# Mutating a nanobody against a DUF3291 domain-containing protein

Target, a bacterial DUF3291 domain-containing protein: MPAIPWRTFGAPDPNGDFAALLSYLPLKSYWRVFPFFFYTAQVMKQLASARGLLGYALLARPLSKRFWTLSAWKNGEALRAFVQHPPHLRIMTALAPHMDKTKFIRWTVKGSQLPLQWDHALERFDGNHTTKDG

Starting nanobody, numbered sequentially along the chain: QVQLQESGGGLVQPGGSLRLSCIASGRISSIYEMGWFRQVPGKERTFVSGIELSSGKTYYVNSVKGRFTISRDRAKNTVYLQMNSLKPEDTAVYYCAAFNILTFRAYWGQGTQVTVSS

Predicted starting complex, target first:
Amino acid sequence: MPAIPWRTFGAPDPNGDFAALLSYLPLKSYWRVFPFFFYTAQVMKQLASARGLLGYALLARPLSKRFWTLSAWKNGEALRAFVQHPPHLRIMTALAPHMDKTKFIRWTVKGSQLPLQWDHALERFDGNHTTKDG
Amino acid sequence: QVQLQESGGGLVQPGGSLRLSCIASGRISSIYEMGWFRQVPGKERTFVSGIELSSGKTYYVNSVKGRFTISRDRAKNTVYLQMNSLKPEDTAVYYCAAFNILTFRAYWGQGTQVTVSS
């Protein structure tokens, strides 16, 4: 399953506690895949300068209109500041009407568990999602 | 940095068949999904069919299921759309699209006209 590989932005204390986020972003229509790609490129630029980011990875399935983001942050405050800062804030506001059921899963990880692994993150997604066919 | 060239369009009677081809060239190593969209004048491009290049999994809009078949030849970096049982409503410019999921870039061909005339 091809994905953008984990990009590391920090050297966290292996014993420290850090905030992890998995976002699931399904689109209602194929028409929105192209703006979504453009917006994702802008968000990647924002991530490159985001304070408190430890790393991120992305997974895209345009033909099924499904997108995932995986990230780790110094703490929840850093994550919240990124989410609420433009362009991410403006982009999510513009995209929200065109998305199916989104899901956001947060948990705490030790620094020794970074980089986050897609298999482990997607297992949390399946366990928190009500779909049984998974 | 990725070029897509469509071919195979033309004029055909209802019930006829056409086979579209899309050849990808340039920096194609990170292209994982390719597909076909179509556009009628005055309207937006709409999805027709797509294929995951590695797995071969295919996708179709409901209106073409059973009539259109998408395939790929990985050695030739080419995707095909076999269009059977063509209807007047299939008349459109057909565009090949390719997705680089590592850089989040989408690429388009210049399009090929398909006309189904009753």

All structures and mutation effects here come from computational prediction, not measurement.

## G50W and F99W

The binder's G50, in CDR2, grazes target L63, while F99, in CDR3, rests against target F34, F37 and P62. Relative to the reference (the best design so far, here the starting one), would two tryptophans be expected to raise or lower binding?

Result: Lower it, most likely by a lot. No reliable pose emerges. Crowding is plausible, but neither mutation can be blamed individually.

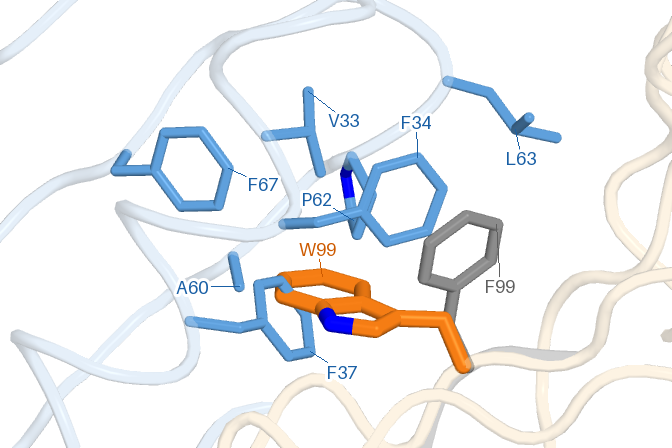
F99W overlaid on the reference pose, with the old side chain gray, the new one orange, and target residues including F34, F37 and P62 blue. Only one of the repeated predictions is pictured each time, with dashes for its possible hydrogen bonds; the text follows the consensus of the predictions, so the two can differ.

## F99M

This variant changes only the binder's F99, beside target F34, F37 and P62. Is it true, as a colleague thinks, that F99M binds more poorly?

Result: Yes, predicted binding is far weaker, and the binder's placement becomes uncertain. Methionine is hydrophobic but flexible, and probably cannot replace a flat ring among the target's phenylalanines.

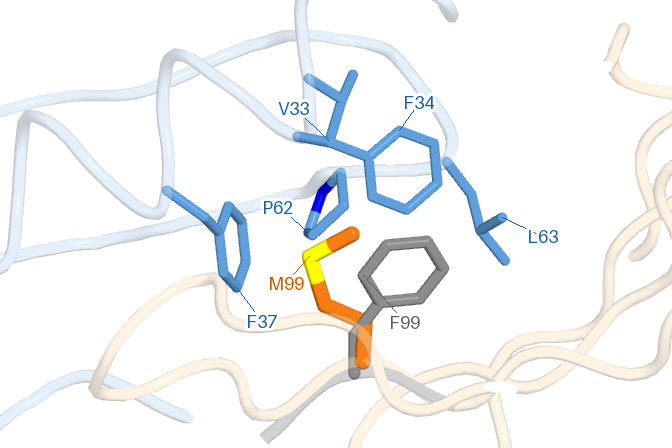
F99M overlaid on the reference pose, near target F34, F37 and P62.

## F104D

In CDR3, the binder's F104 lies against target I4, F37, T40, L58 and A60. Would F104D likely compromise the binder's hold?

Result: Yes, likely severely. The variant has no dependable pose. Burying a carboxylate in this largely nonpolar patch would presumably strip away its water without offering a compensating charge.

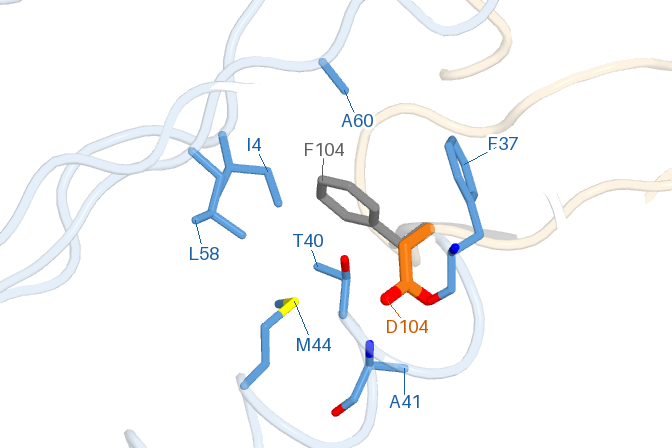
F104D overlaid on the reference pose, among target I4, F37, T40 and L58.

## E33W

The binder's E33, in CDR1, touches target P62 and L63 and hydrogen-bonds to the L63 backbone. Does E33W reduce affinity?

Result: Yes, predicted affinity falls sharply, with no clear binding arrangement. Tryptophan may both forfeit the hydrogen bond and be too bulky here.

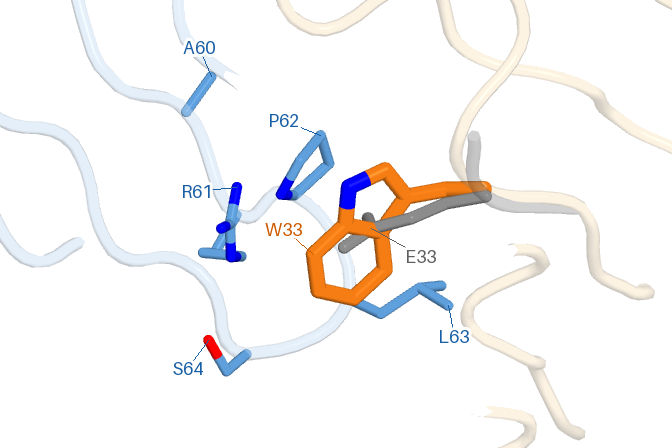
E33W overlaid on the reference pose, beside target R61, P62 and L63.

## E52D

In CDR2, the binder's E52 only brushes target R61 and L63. Is binding lower or higher after E52D?

Result: Lower, in the prediction, and the pose is uncertain. Aspartate keeps the charge with a shorter reach, but such faint original contacts do not explain the loss.

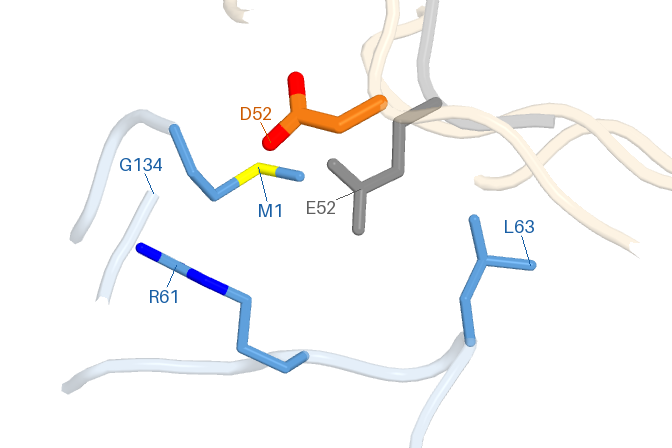
E52D near target R61 and L63.

## F104I

Isoleucine now replaces the binder's F104, whose ring meets target I4, F37, T40, L58 and A60. Would this be expected to raise or lower binding?

Result: Neither; binding likely stays about the same, and the starting design remains the reference. I104 retains target I4, F37 and T40 but misses L58 and A60. Elsewhere, binder L102 gains target A3 and binder E33 loses target P62. Unlike aspartate, a smaller hydrophobic residue apparently suffices.

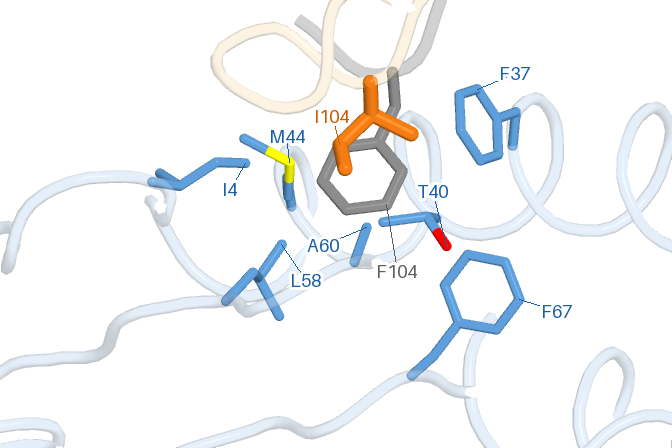
F104I among target I4, F37, T40 and L58.

## F99H

Histidine offers a different ring in place of the binder's F99, against target F34, F37 and P62. A colleague expects poorer binding. Does the prediction agree?

Result: Yes, modelled binding is much poorer, with no settled pose. A smaller, more polar ring seems ill suited to this hydrophobic surface, so F99 stays.

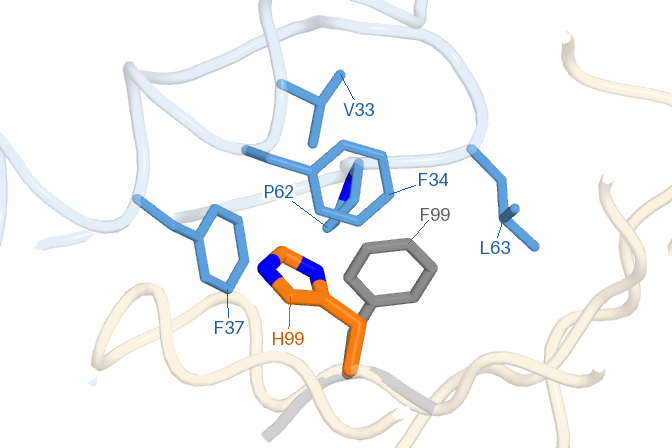
F99H overlaid on the reference pose, near target F34, F37 and P62.

## N100R and I101S

In CDR3, the binder's N100 scarcely reaches target F37, while I101 sits against target P2, A60 and P62. Would N100R with I101S likely compromise the hold?

Result: Unlikely; the hold probably tightens, and this variant becomes the reference. R100 makes no lasting target contact, while S101 hydrogen-bonds to the backbone of target P2. The pose shifts, moving binder Y32 from target P2 onto A3, A60 and P62. Binder E33 loses target P62, and the binder's own F37 loses target F34.

The small serine may let Y32 occupy the surface that isoleucine covered, though the two mutations' contributions cannot be separated.

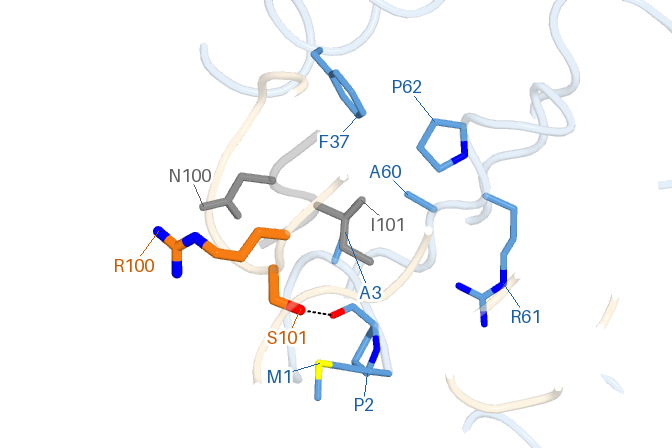
N100R and I101S with target P2, A3, F37, A60 and P62.

## Y32A

The binder's Y32, in CDR1, now covers target A3, A60 and P62. Does Y32A reduce affinity?

Result: Yes, computed affinity drops steeply, and the binder cannot be placed reliably. A methyl group probably cannot bridge the target's N-terminus and the region around P62.

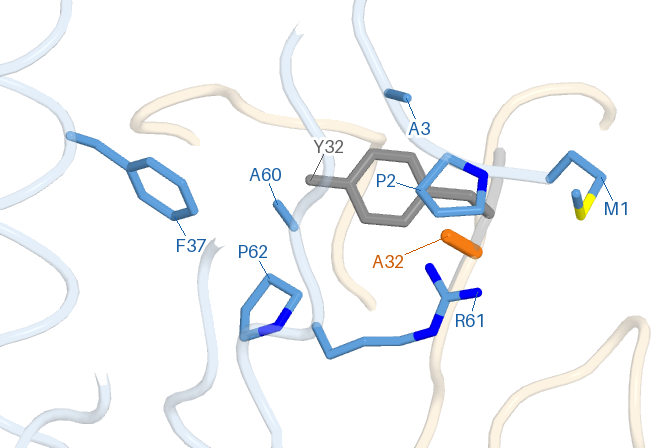
Y32A near target A3, A60 and P62.

## L102G

The binder's L102, in CDR3, leans on target I4 and P5 and shares a backbone-to-backbone hydrogen bond with target A3. Is binding lower or higher after L102G?

Result: Higher, as predicted, and G102 joins the reference. The side-chain packing disappears, but the hydrogen bond survives. Binder S101 gains target M1, while binder F104 loses target A41. Glycine's flexibility may help the loop settle along the target's N-terminus.

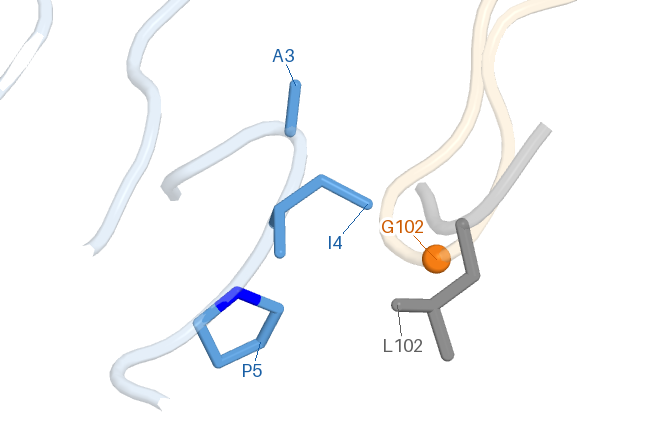
L102G beside target A3, I4 and P5.

## Y32V

Valine puts a branched hydrophobic group in place of the binder's Y32, which contacts target M1, A3, A60 and P62. Would it be expected to raise or lower binding?

Result: Lower it, most likely by a wide margin. No trustworthy pose is found, suggesting that hydrophobicity without the ring's reach is insufficient.

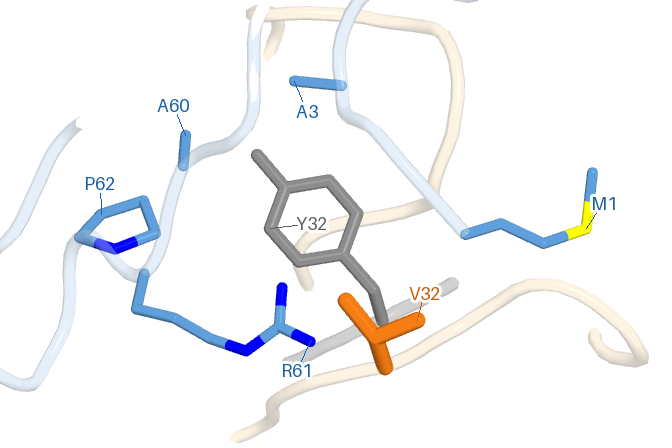
Y32V near target M1, A3, A60 and P62.

## F104W

In the reference, binder F104 touches target A3, I4, F37, T40, M44 and L58. Is it true, as a colleague suspects, that F104W binds more poorly?

Result: No, it is predicted to bind far more strongly and becomes the reference. W104 keeps those neighbours, adds target F36, A41, A60 and F67, and hydrogen-bonds to the backbone of target F37. Binder framework residue T46 also picks up target W31.

The larger indole probably fills the hydrophobic pocket more completely, and its NH supplies a donor that phenylalanine and isoleucine side chains lack.

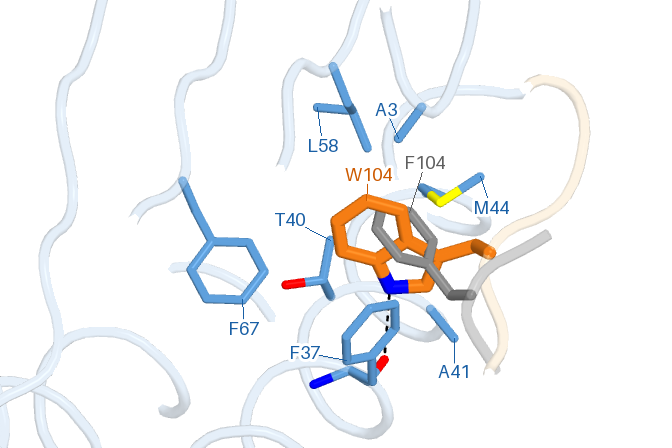
F104W among target F37, T40, A41, M44, L58 and F67.

## S101T and A106E

The binder's S101 touches target M1 and hydrogen-bonds to the P2 backbone. Further along CDR3, A106 meets target F34. Would S101T with A106E likely compromise the hold?

Result: Yes, likely a great deal, so neither is kept. T101 preserves serine's contacts and adds target P5, and E106 still meets target F34. Binder W104 trades packing against target T40 for a hydrogen bond, while binder T46 and Y59 lose target W31 and L63, respectively. A charge against target F34 is a plausible cause, but threonine's branching could also disturb the loop.

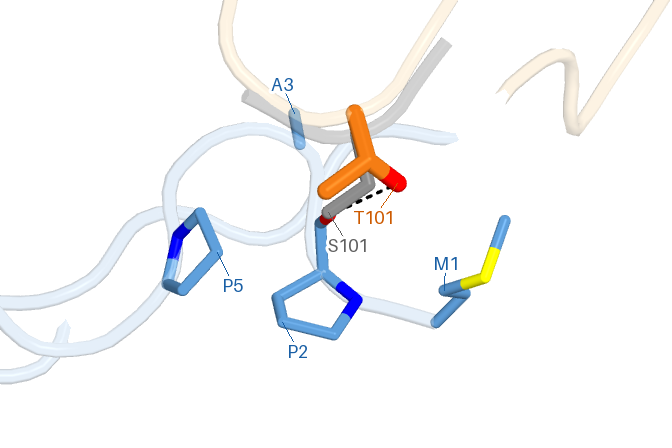
S101T beside target M1, P2, A3 and P5.

## Y32I

Isoleucine, one carbon larger than valine, replaces the binder's Y32 against target M1, A3, A60 and P62. Does this reduce affinity?

Result: Yes, predicted affinity decreases greatly, leaving the pose unresolved. A branched aliphatic chain seems a poor substitute for tyrosine's broad, flat face.

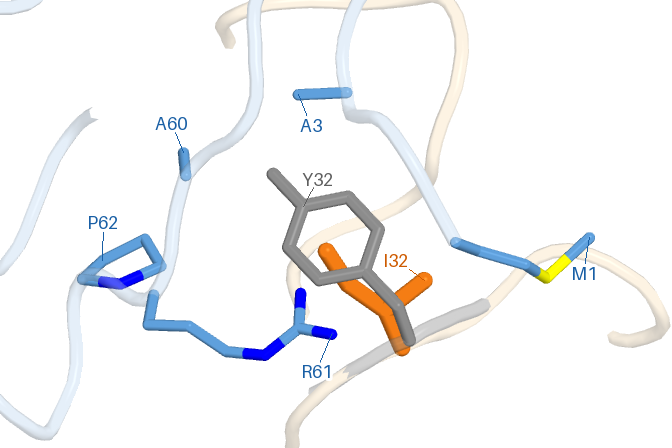
Y32I near target M1, A3, A60 and P62.

## E52S

In the current reference, binder E52 lies against target R61 and forms salt bridges with R61 and R66. Is binding lower or higher after E52S?

Result: Neither; predicted binding is essentially the same, and the reference keeps E52. S52 has no persistent target contact, and binder Y59 loses its hydrogen bond to target R66. The salt bridges may barely repay the cost of shedding water. These contacts leave unexplained why aspartate fares worse in the starting design.

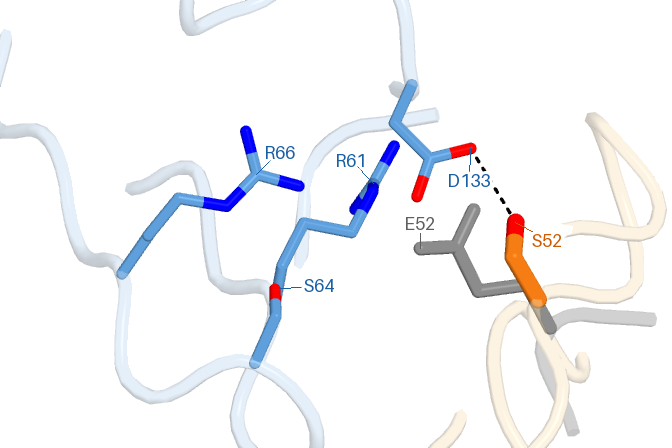
E52S near target R61, S64 and R66.

## Y32N

Asparagine substitutes a polar amide for the binder's Y32 ring, next to target M1, A3, A60 and P62. Would it be expected to raise or lower binding?

Result: Lower it, probably drastically, with no convincing pose. Polar and nonpolar replacements fare alike, which points to the lost ring as the common cause.

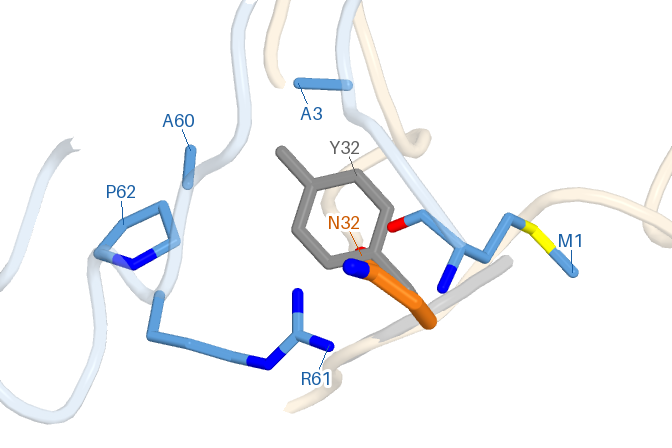
Y32N overlaid on the reference pose, near target M1, A3, A60 and P62.

## R105H

The binder's R105, in CDR3, makes only glancing contact with target F37. A colleague thinks R105H weakens binding. Is that so?

Result: No, computed binding is comparable, and the reference is unchanged. H105 likewise just skims target F37, so this side chain probably contributes little.

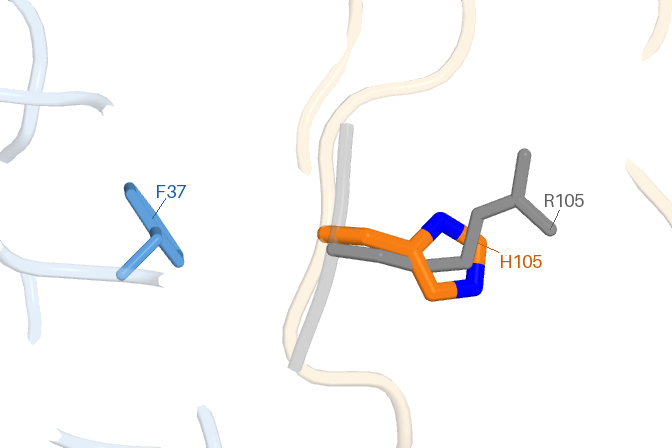
R105H beside target F37.

## The final design and what the target favors

The best design carries N100R, I101S, L102G and F104W. It has a confidently modelled interface and is predicted to bind far better than the start.

Final sequence: QVQLQESGGGLVQPGGSLRLSCIASGRISSIYEMGWFRQVPGKERTFVSGIELSSGKTYYVNSVKGRFTISRDRAKNTVYLQMNSLKPEDTAVYYCAAFRSGTWRAYWGQGTQVTVSS

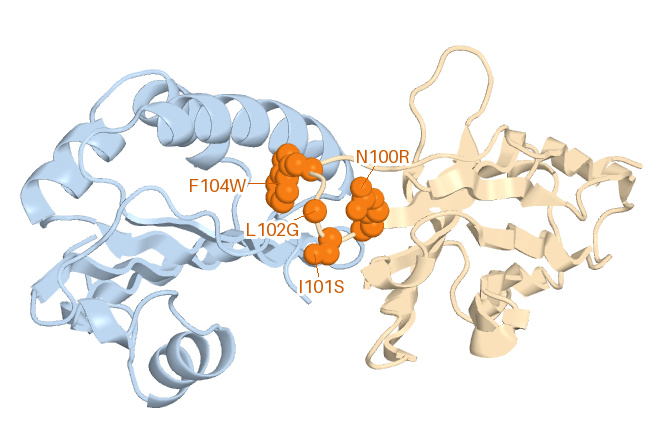
The final complex, with the target pale blue, the binder pale orange, and side chains that differ from the start as orange spheres.

The predictions favor aromatic anchors on the binder. Position 104 does best with tryptophan, which fills the pocket between the target's F37 helix and L58 strand. Position 99 favors phenylalanine against target F34, F37 and P62. Position 32 favors tyrosine, spanning the target's N-terminus and P62, although other aromatics are untested there.

Around these anchors, the favored design hydrogen-bonds to the target's backbone through E33 and the small residues S101 and G102. Binder framework residues F37, E44, T46, F47 and W108 cover the target's Y30, W31 and F34 patch, but no variant tests them. Binder position 105 tolerates histidine, and 52 tolerates serine despite losing its salt bridges.

The predictions argue against smaller, nonaromatic residues at binder position 32, tryptophan at 33, methionine or histidine at 99, and aspartate at 52 or 104. They also disfavor G50W with F99W and S101T with A106E, each judged only as a pair.